# Substitutions in a minibinder against a DUF2867 domain-containing protein

The target was a DUF2867 domain-containing protein from Actinomycetes.

Target sequence: MSAPAFVDEHRRVVAAPRGRVWEALHEYGGVLARDRDGLLFRLLGTEPHAGFAVSAAVPGERLVLQGRHRFSRYRLVFALSDAPGGTEVAARTYADFPGPQGFVYRTLVVGSRGHAVAVRGMLRSIDRASR

Starting binder sequence: SILKIFIIIIKILIKELEKALDDMDEDDEDYEDLKNVIAQYRFVLKKLKVIEKTSSSGSGSSSPEIAQLVVSIMQLVMQFYND

The predicted pose of the binder on its target:
């Protein structure tokens, strides 16, 4: 299986030490990976059911979440680095959208900026939890 | 059908995004972006429902439905980026 293609990246500087930001990020990843049930996830056919599984956790550095469903195979990488004012959190999205149906799904979610709003919301949640 | 699945997905997304908007301060930096996403999804939903009605009399080919869906989504994306 080839790695999914790069989609986009969003960044936020969090006014907190890297260790505190890591703890918030790691806990947030656990929330995303928590078993959830819902019509949307069943319609998409998410695997795992929660939509994400933690595939790597490097303390203070990186958290990798991944999953797949009917229209997409995806990976979300959160990377931490030092920055003026605190810690920068970069959320990188990689995904494949196979076939015409995948193309439609990509256009709907990524092209409309729905994905961007969601990821920026995740970064805001991590920021709040760090402070 | 795949068209029906996308219609249901968009309906659920609109519902969830509207709940998020209701919980968001109007001066939040993403407030207007979220409103625009909801408006775009409502526009797409309207277009998909028209496609569903016009294709329900034909049984068989899903290629025209997918092509119309692709064109509708591309028009939405172009409108979004021209703003």
């Amino acid at each position: 299986m080839s790695a999914p293609a790069f989609v986009d990246e969003h960044r936020r500087v969090v006014a907190a030490p890297r260790g505190r930001v890591w703890e918030a990020l790691h806990e947030y990843g656990g929330v995303l990976a928590r078993d959830r049930d819902g019509l949307l996830f069943r319609l998409l056919g998410t695997e795992p059911h929660a939509g994400f599984a933690v595939s790597a956790a490097v303390p203070g550095e990186r958290l990798v979440l991944q999953g797949r469903h009917r229209f997409s195979r995806y990976r979300l990488v959160f990377a931490l680095s030092d920055a003026p004012g605190g810690t920068e959190v970069a959320a990188r999205t990689y995904a494949d959208f196979p076939g015409p149906q995948g193309f439609v799904y990509r256009t709907l979610v990524v092209g409309s900026r729905g994905h961007a709003v969601a990821v920026r919301g995740m970064l805001r949640s991590i920021d709040r939890a760090s402070r | 059908s795949i068209l029906k699945i996308f219609i249901i997905i968009i309906k659920i997304l609109i519902k969830e995004l509207e709940k998020a908007l209701d919980d968001m301060d109007e001066d939040d930096e993403d407030y207007e972006d979220l409103k625009n996403v909801i408006a775009q999804y409502r526009f797409v939903l309207k277009k998909l429902k028209v496609i569903e009605k016009t294709s329900s009399s034909g049984s068989g080919s899903s290629s025209p439905e997918i092509a119309q869906l692709v064109v509708s989504i591309m028009q939405l994306v172009m409108q979004f980026y021209n703003d």

All structures and effects on binding were computed, not measured.

## Trial 1

Aspartate in place of Ile5, in the binder's first helix, raised predicted affinity. Isoleucine had only grazed target Arg70 and Phe71, whereas aspartate formed a salt bridge with Arg70, probably the source of the gain. Binder Gln40 and Tyr81 also gained contacts, and this design became the running best.

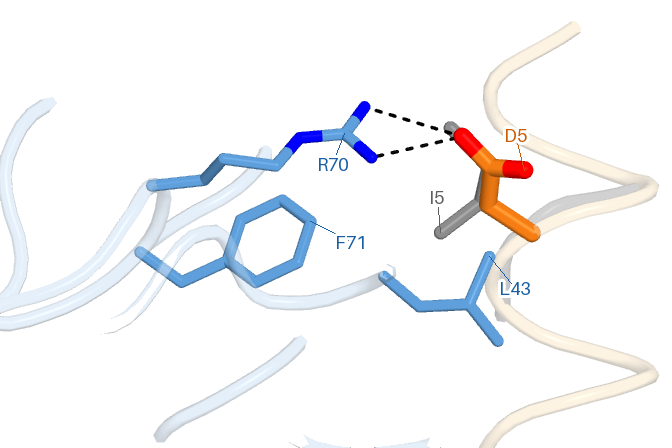
Aspartate (orange) in place of Ile5 (gray), with target Leu43, Arg70 and Phe71 (blue). Dashes in these pictures mark polar contacts in a single prediction; the text counts only contacts that most of the models share.

## Trial 2

Leucine in place of Phe6, alanine in place of Leu13 and threonine in place of Ile66 produced a large predicted loss and were discarded. None held a steady target contact, and the pose shifted. Losing the ring that lay against target Phe71, Val104 and Tyr105 plausibly mattered, although its effect was not isolated.

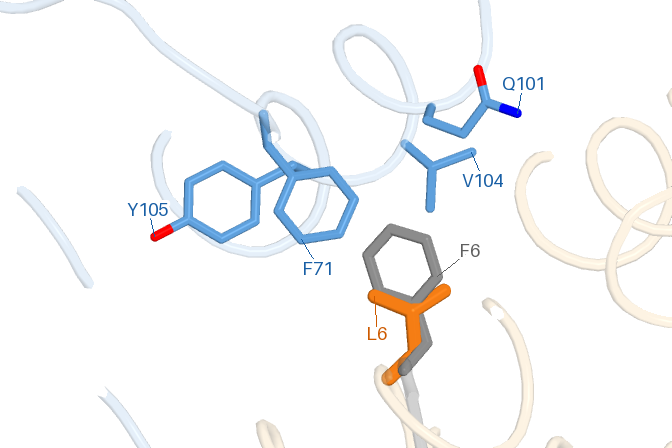
Leucine in place of Phe6, with target Phe71, Val104 and Tyr105.

## Trial 3

With proline in place of Asp5 and phenylalanine in place of Val70, predicted affinity fell sharply, and the running best stood. In the third helix, phenylalanine met target Phe103 and Val104 as valine had. Proline, however, gave up the salt bridge to target Arg70 and may have strained the first helix.

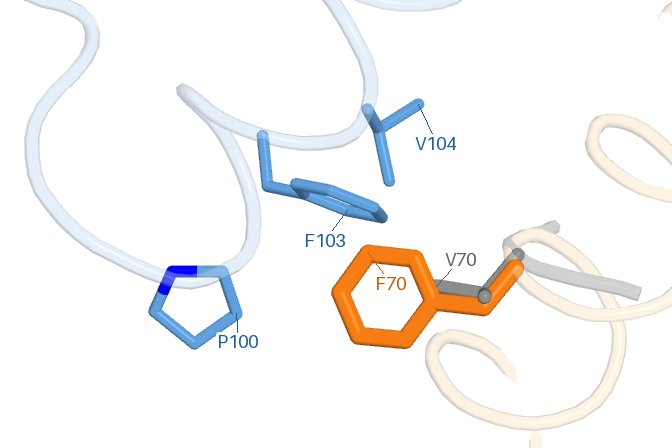
Phenylalanine in place of Val70, with target Pro100, Phe103 and Val104.

## Trial 4

Arginine in place of Leu13 and tryptophan in place of Tyr81 were predicted to be harmless but were not kept. Arginine, like leucine, only brushed target Leu40. Tryptophan stayed against target Arg113 and moved a backbone hydrogen bond from target Gly111 to Ser112, apparently an even exchange.

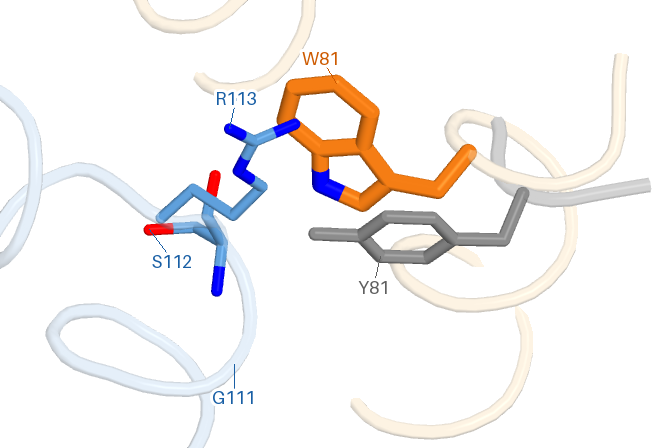
Tryptophan in place of Tyr81, with target Gly111, Ser112 and Arg113.

## Trial 5

Valine in place of Ile8 and lysine in place of Asp30 greatly underperformed in silico and were dropped. The binder could not be reliably placed on the target. Previously, Ile8 had touched target Leu43, and Asp30, in the second helix, had formed salt bridges with target Arg120 and Arg124, which would probably repel lysine.

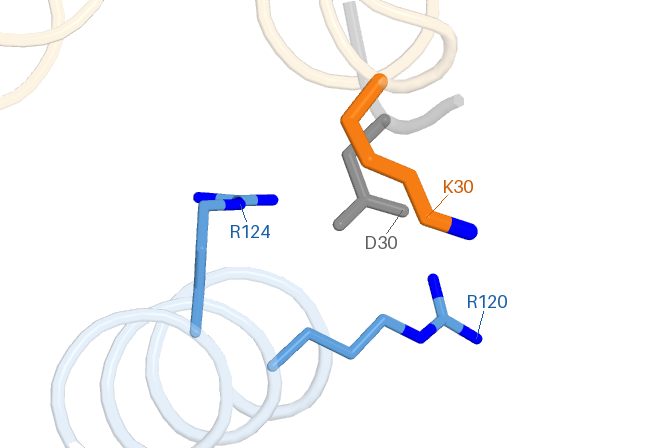
Lysine in place of Asp30, with target Arg120 and Arg124.

## Trial 6

Valine in place of Ile10 and phenylalanine in place of Leu13 gave a predicted gain, and both entered the running best. Valine preserved the contact with target Leu108. Where leucine had scarcely reached target Leu40, phenylalanine lay against Leu40, Leu108 and Val109, suggesting that the first helix now filled this hydrophobic patch better.

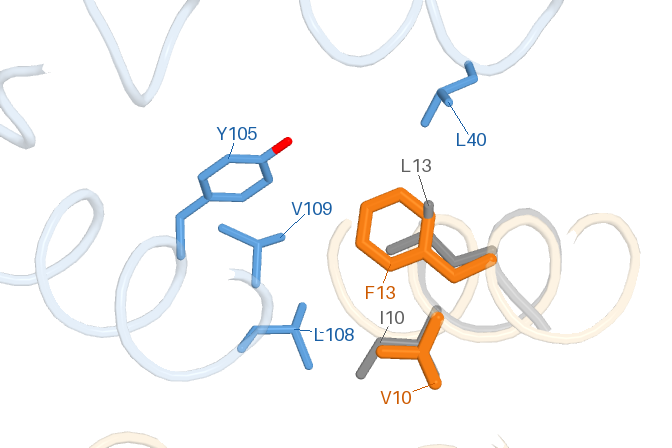
Phenylalanine in place of Leu13 and valine in place of Ile10, with target Leu40, Leu108 and Val109.

## Trial 7

Tryptophan in place of Asp30 was predicted to be harmful and was rejected. It still touched target Arg120 but lost the salt bridges to Arg120 and Arg124, while binder Val37 and Gln40 also lost contacts. Together with the lysine result, this suggested a preference for negative charge here.

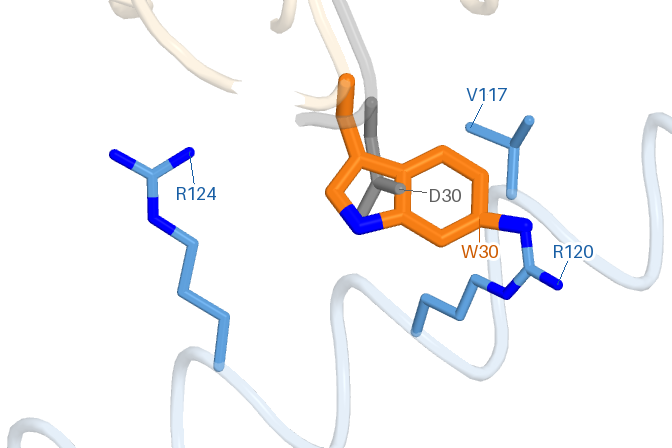
Tryptophan in place of Asp30, with target Val117, Arg120 and Arg124.

## Trial 8

Methionine in place of Ala67 left predicted affinity about the same and was not retained. Neither side chain made steady contact with the target from this third-helix position.

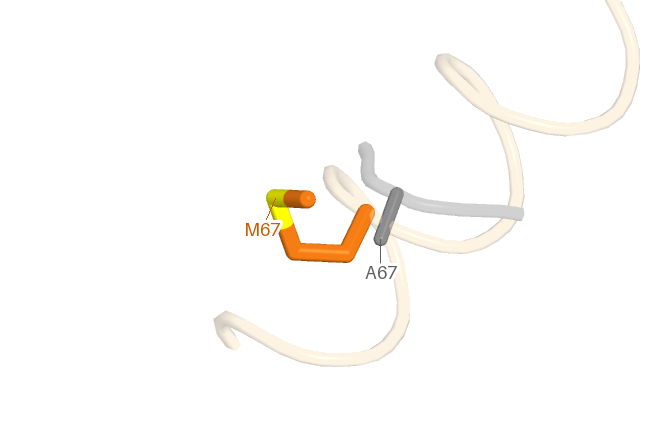
Methionine in place of Ala67, with no target residue near enough to draw.

## Trial 9

Leucine in place of Ile66 was likewise neutral in silico, so the running best remained. Both isomers rested against target Pro100 and Gln101, where the branching of the side chain seemed unimportant.

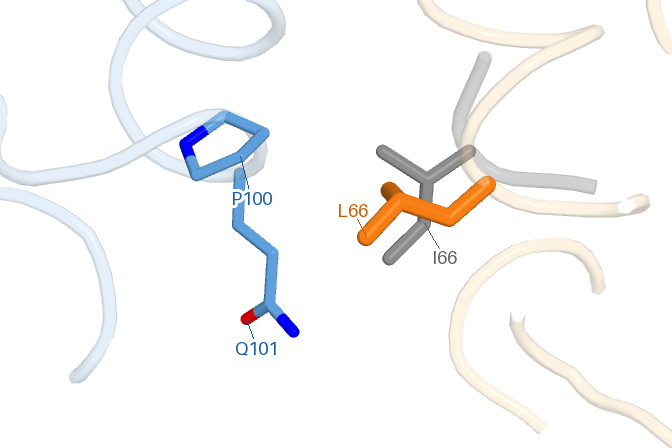
Leucine in place of Ile66, with target Pro100 and Gln101.

## Trial 10

With asparagine in place of Ile2, predicted affinity was lower, and isoleucine was kept. A hydrogen bond to target Arg70 replaced packing against target Phe71 and Gln101, and binder Val37 lost contact with target Arg113. Nonpolar packing appeared more valuable at this end of the first helix.

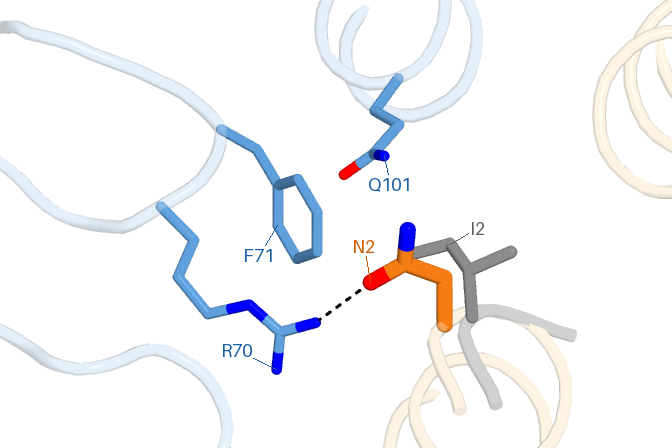
Asparagine in place of Ile2, with target Arg70, Phe71 and Gln101.

## Trial 11

Phenylalanine in place of Tyr41 and methionine in place of Ile66 underperformed in silico and were set aside. Lacking a hydroxyl, the second-helix ring lost its hydrogen bonds to target Ser112 and the Leu108 backbone. Methionine kept the old contacts and added target Val104, making the missing hydroxyl the likelier cause.

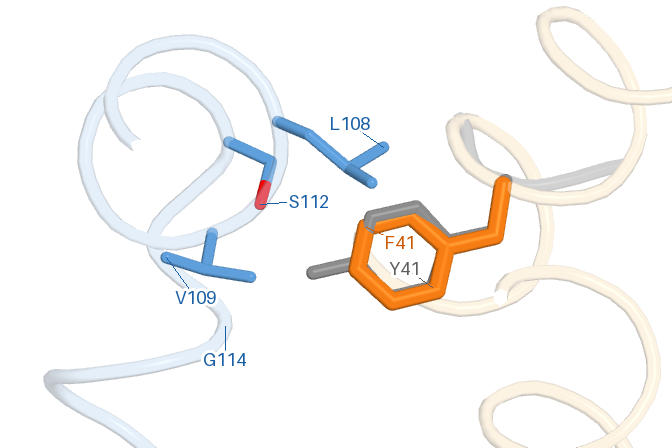
Phenylalanine in place of Tyr41, with target Leu108 and Ser112.

## Trial 12

Tryptophan in place of Phe6 and leucine in place of Val10 brought a predicted loss, and neither was adopted. Both maintained their predecessors' contacts, and tryptophan also reached target Leu108. Yet binder Phe13, Val37 and Tyr41 lost packing, perhaps because the added bulk disturbed the fit.

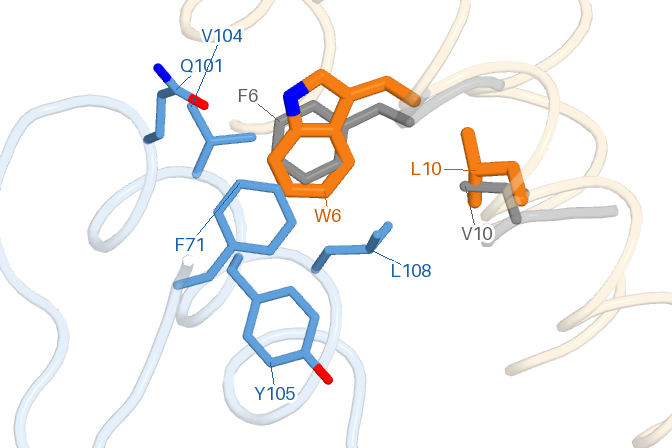
Tryptophan in place of Phe6 and leucine in place of Val10, with target Phe71, Val104, Tyr105 and Leu108.

## Trial 13

Asparagine in place of Leu17, aspartate in place of Ser63 and phenylalanine in place of Val77 outperformed the running best in silico and were carried forward. Positions 17 and 63 had no steady target contact before or after. Phenylalanine extended valine's packing from target Thr107 to Ser112, possibly outweighing the contacts that binder Leu69 and Val70 lost with target Val104.

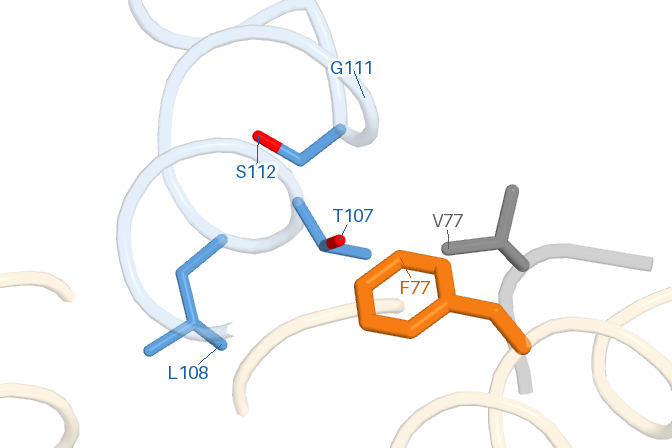
Phenylalanine in place of Val77, with target Thr107 and Ser112.

## Trial 14

Methionine in place of Ala67 and glutamine in place of Tyr81 hardly altered predicted affinity and were not kept. Neither old residue had a steady contact in the running best. Methionine now reached target Pro100, Gln101 and Val104, and glutamine hydrogen-bonded to the target Gly111 backbone, but packing lost by binder Phe6 and Ile66 may have offset these additions.

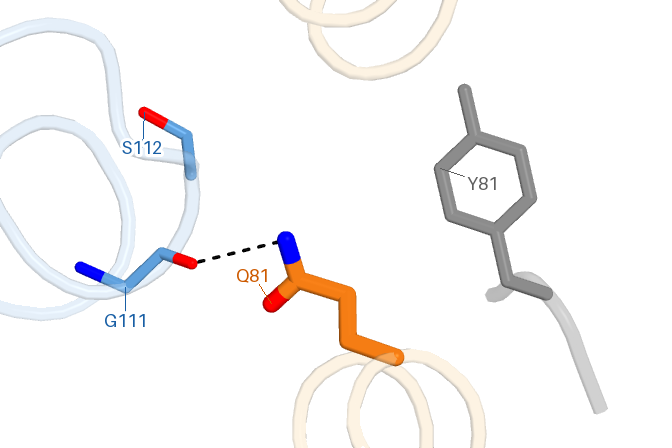
Glutamine in place of Tyr81, with target Gly111 and Ser112 and the old binder overlaid on the new pose.

## Trial 15

With glycine in place of Val70 and glutamine in place of Met74, predicted affinity rose, giving a new running best. Glycine surrendered valine's packing against target Pro100 and Phe103, while glutamine kept methionine's contact with Phe103 and added Thr107. Contacts elsewhere were both gained and lost. Less bulk may have let the third helix settle differently, but the contacts did not clearly explain the result.

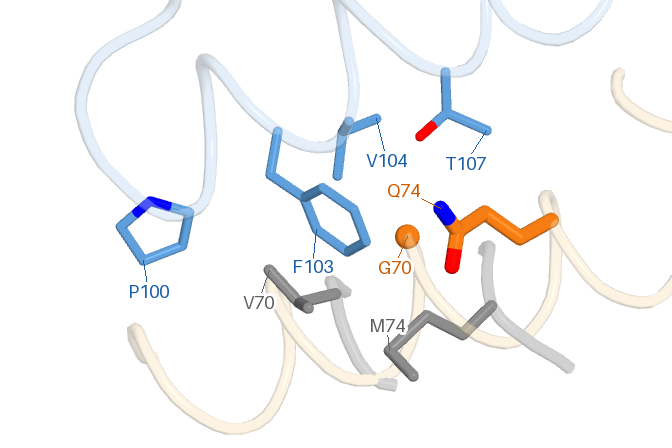
Glycine in place of Val70 and glutamine in place of Met74, with target Pro100, Phe103 and Thr107.

## Trial 16

Phenylalanine in place of Ala20, leucine in place of Ile66 and glutamine in place of Tyr81 yielded no appreciable predicted change and were not adopted. Position 20 still lacked steady contact, and leucine traded target Gln101 for Val104. Glutamine shifted a backbone hydrogen bond from target Ser112 to Gly111, consistent with the earlier tolerance at position 81.

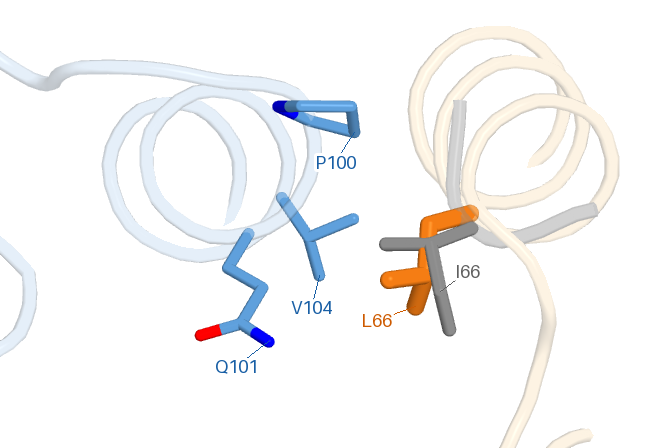
Leucine in place of Ile66, with target Pro100, Gln101 and Val104.

## What the predictions favored

The design from trial 15 was the best overall, with a confidently modelled interface and far higher predicted affinity than the start. It carried the new residues Asp5, Val10, Phe13, Asn17, Asp63, Gly70, Gln74 and Phe77, of which only Asp5 was tested alone.

Final binder sequence: SILKDFIIIVKIFIKENEKALDDMDEDDEDYEDLKNVIAQYRFVLKKLKVIEKTSSSGSGSSDPEIAQLGVSIQQLFMQFYND

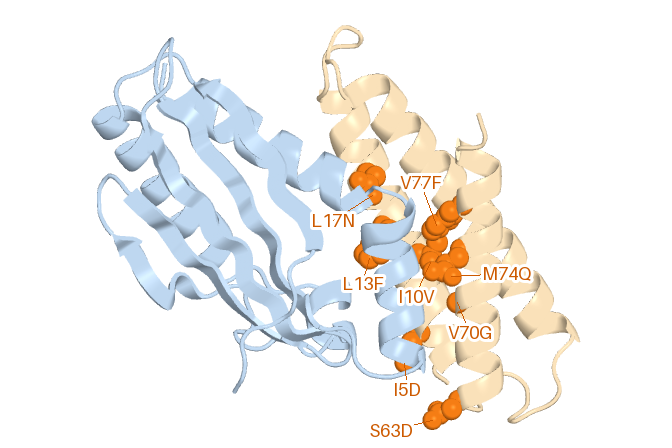
The final complex, with the target pale blue, the binder pale orange and substituted side chains as orange spheres.

The predictions favored a hydrophobic first-helix face, with binder Ile2 and Phe6 against target Phe71, Val10 against target Leu108, and Phe13 against target Leu40 and Val109. They also favored acids opposite the target's arginines, with binder Asp5 facing Arg70 and binder Asp30 facing Arg120 and Arg124. Near target Ser112, the binder appeared best served by a hydrogen-bonding tyrosine at position 41 and an aromatic ring at 77. Beside target Phe103, tiny Gly70 and polar Gln74 were favored as a pair, while binder positions 66, 67 and 81 allowed some variation.

The predictions argued against removing either acid or making position 2 polar. Less certainly, since these substitutions came with others, they disfavored proline at position 5, loss of the Tyr41 hydroxyl, and either shrinking or enlarging Phe6.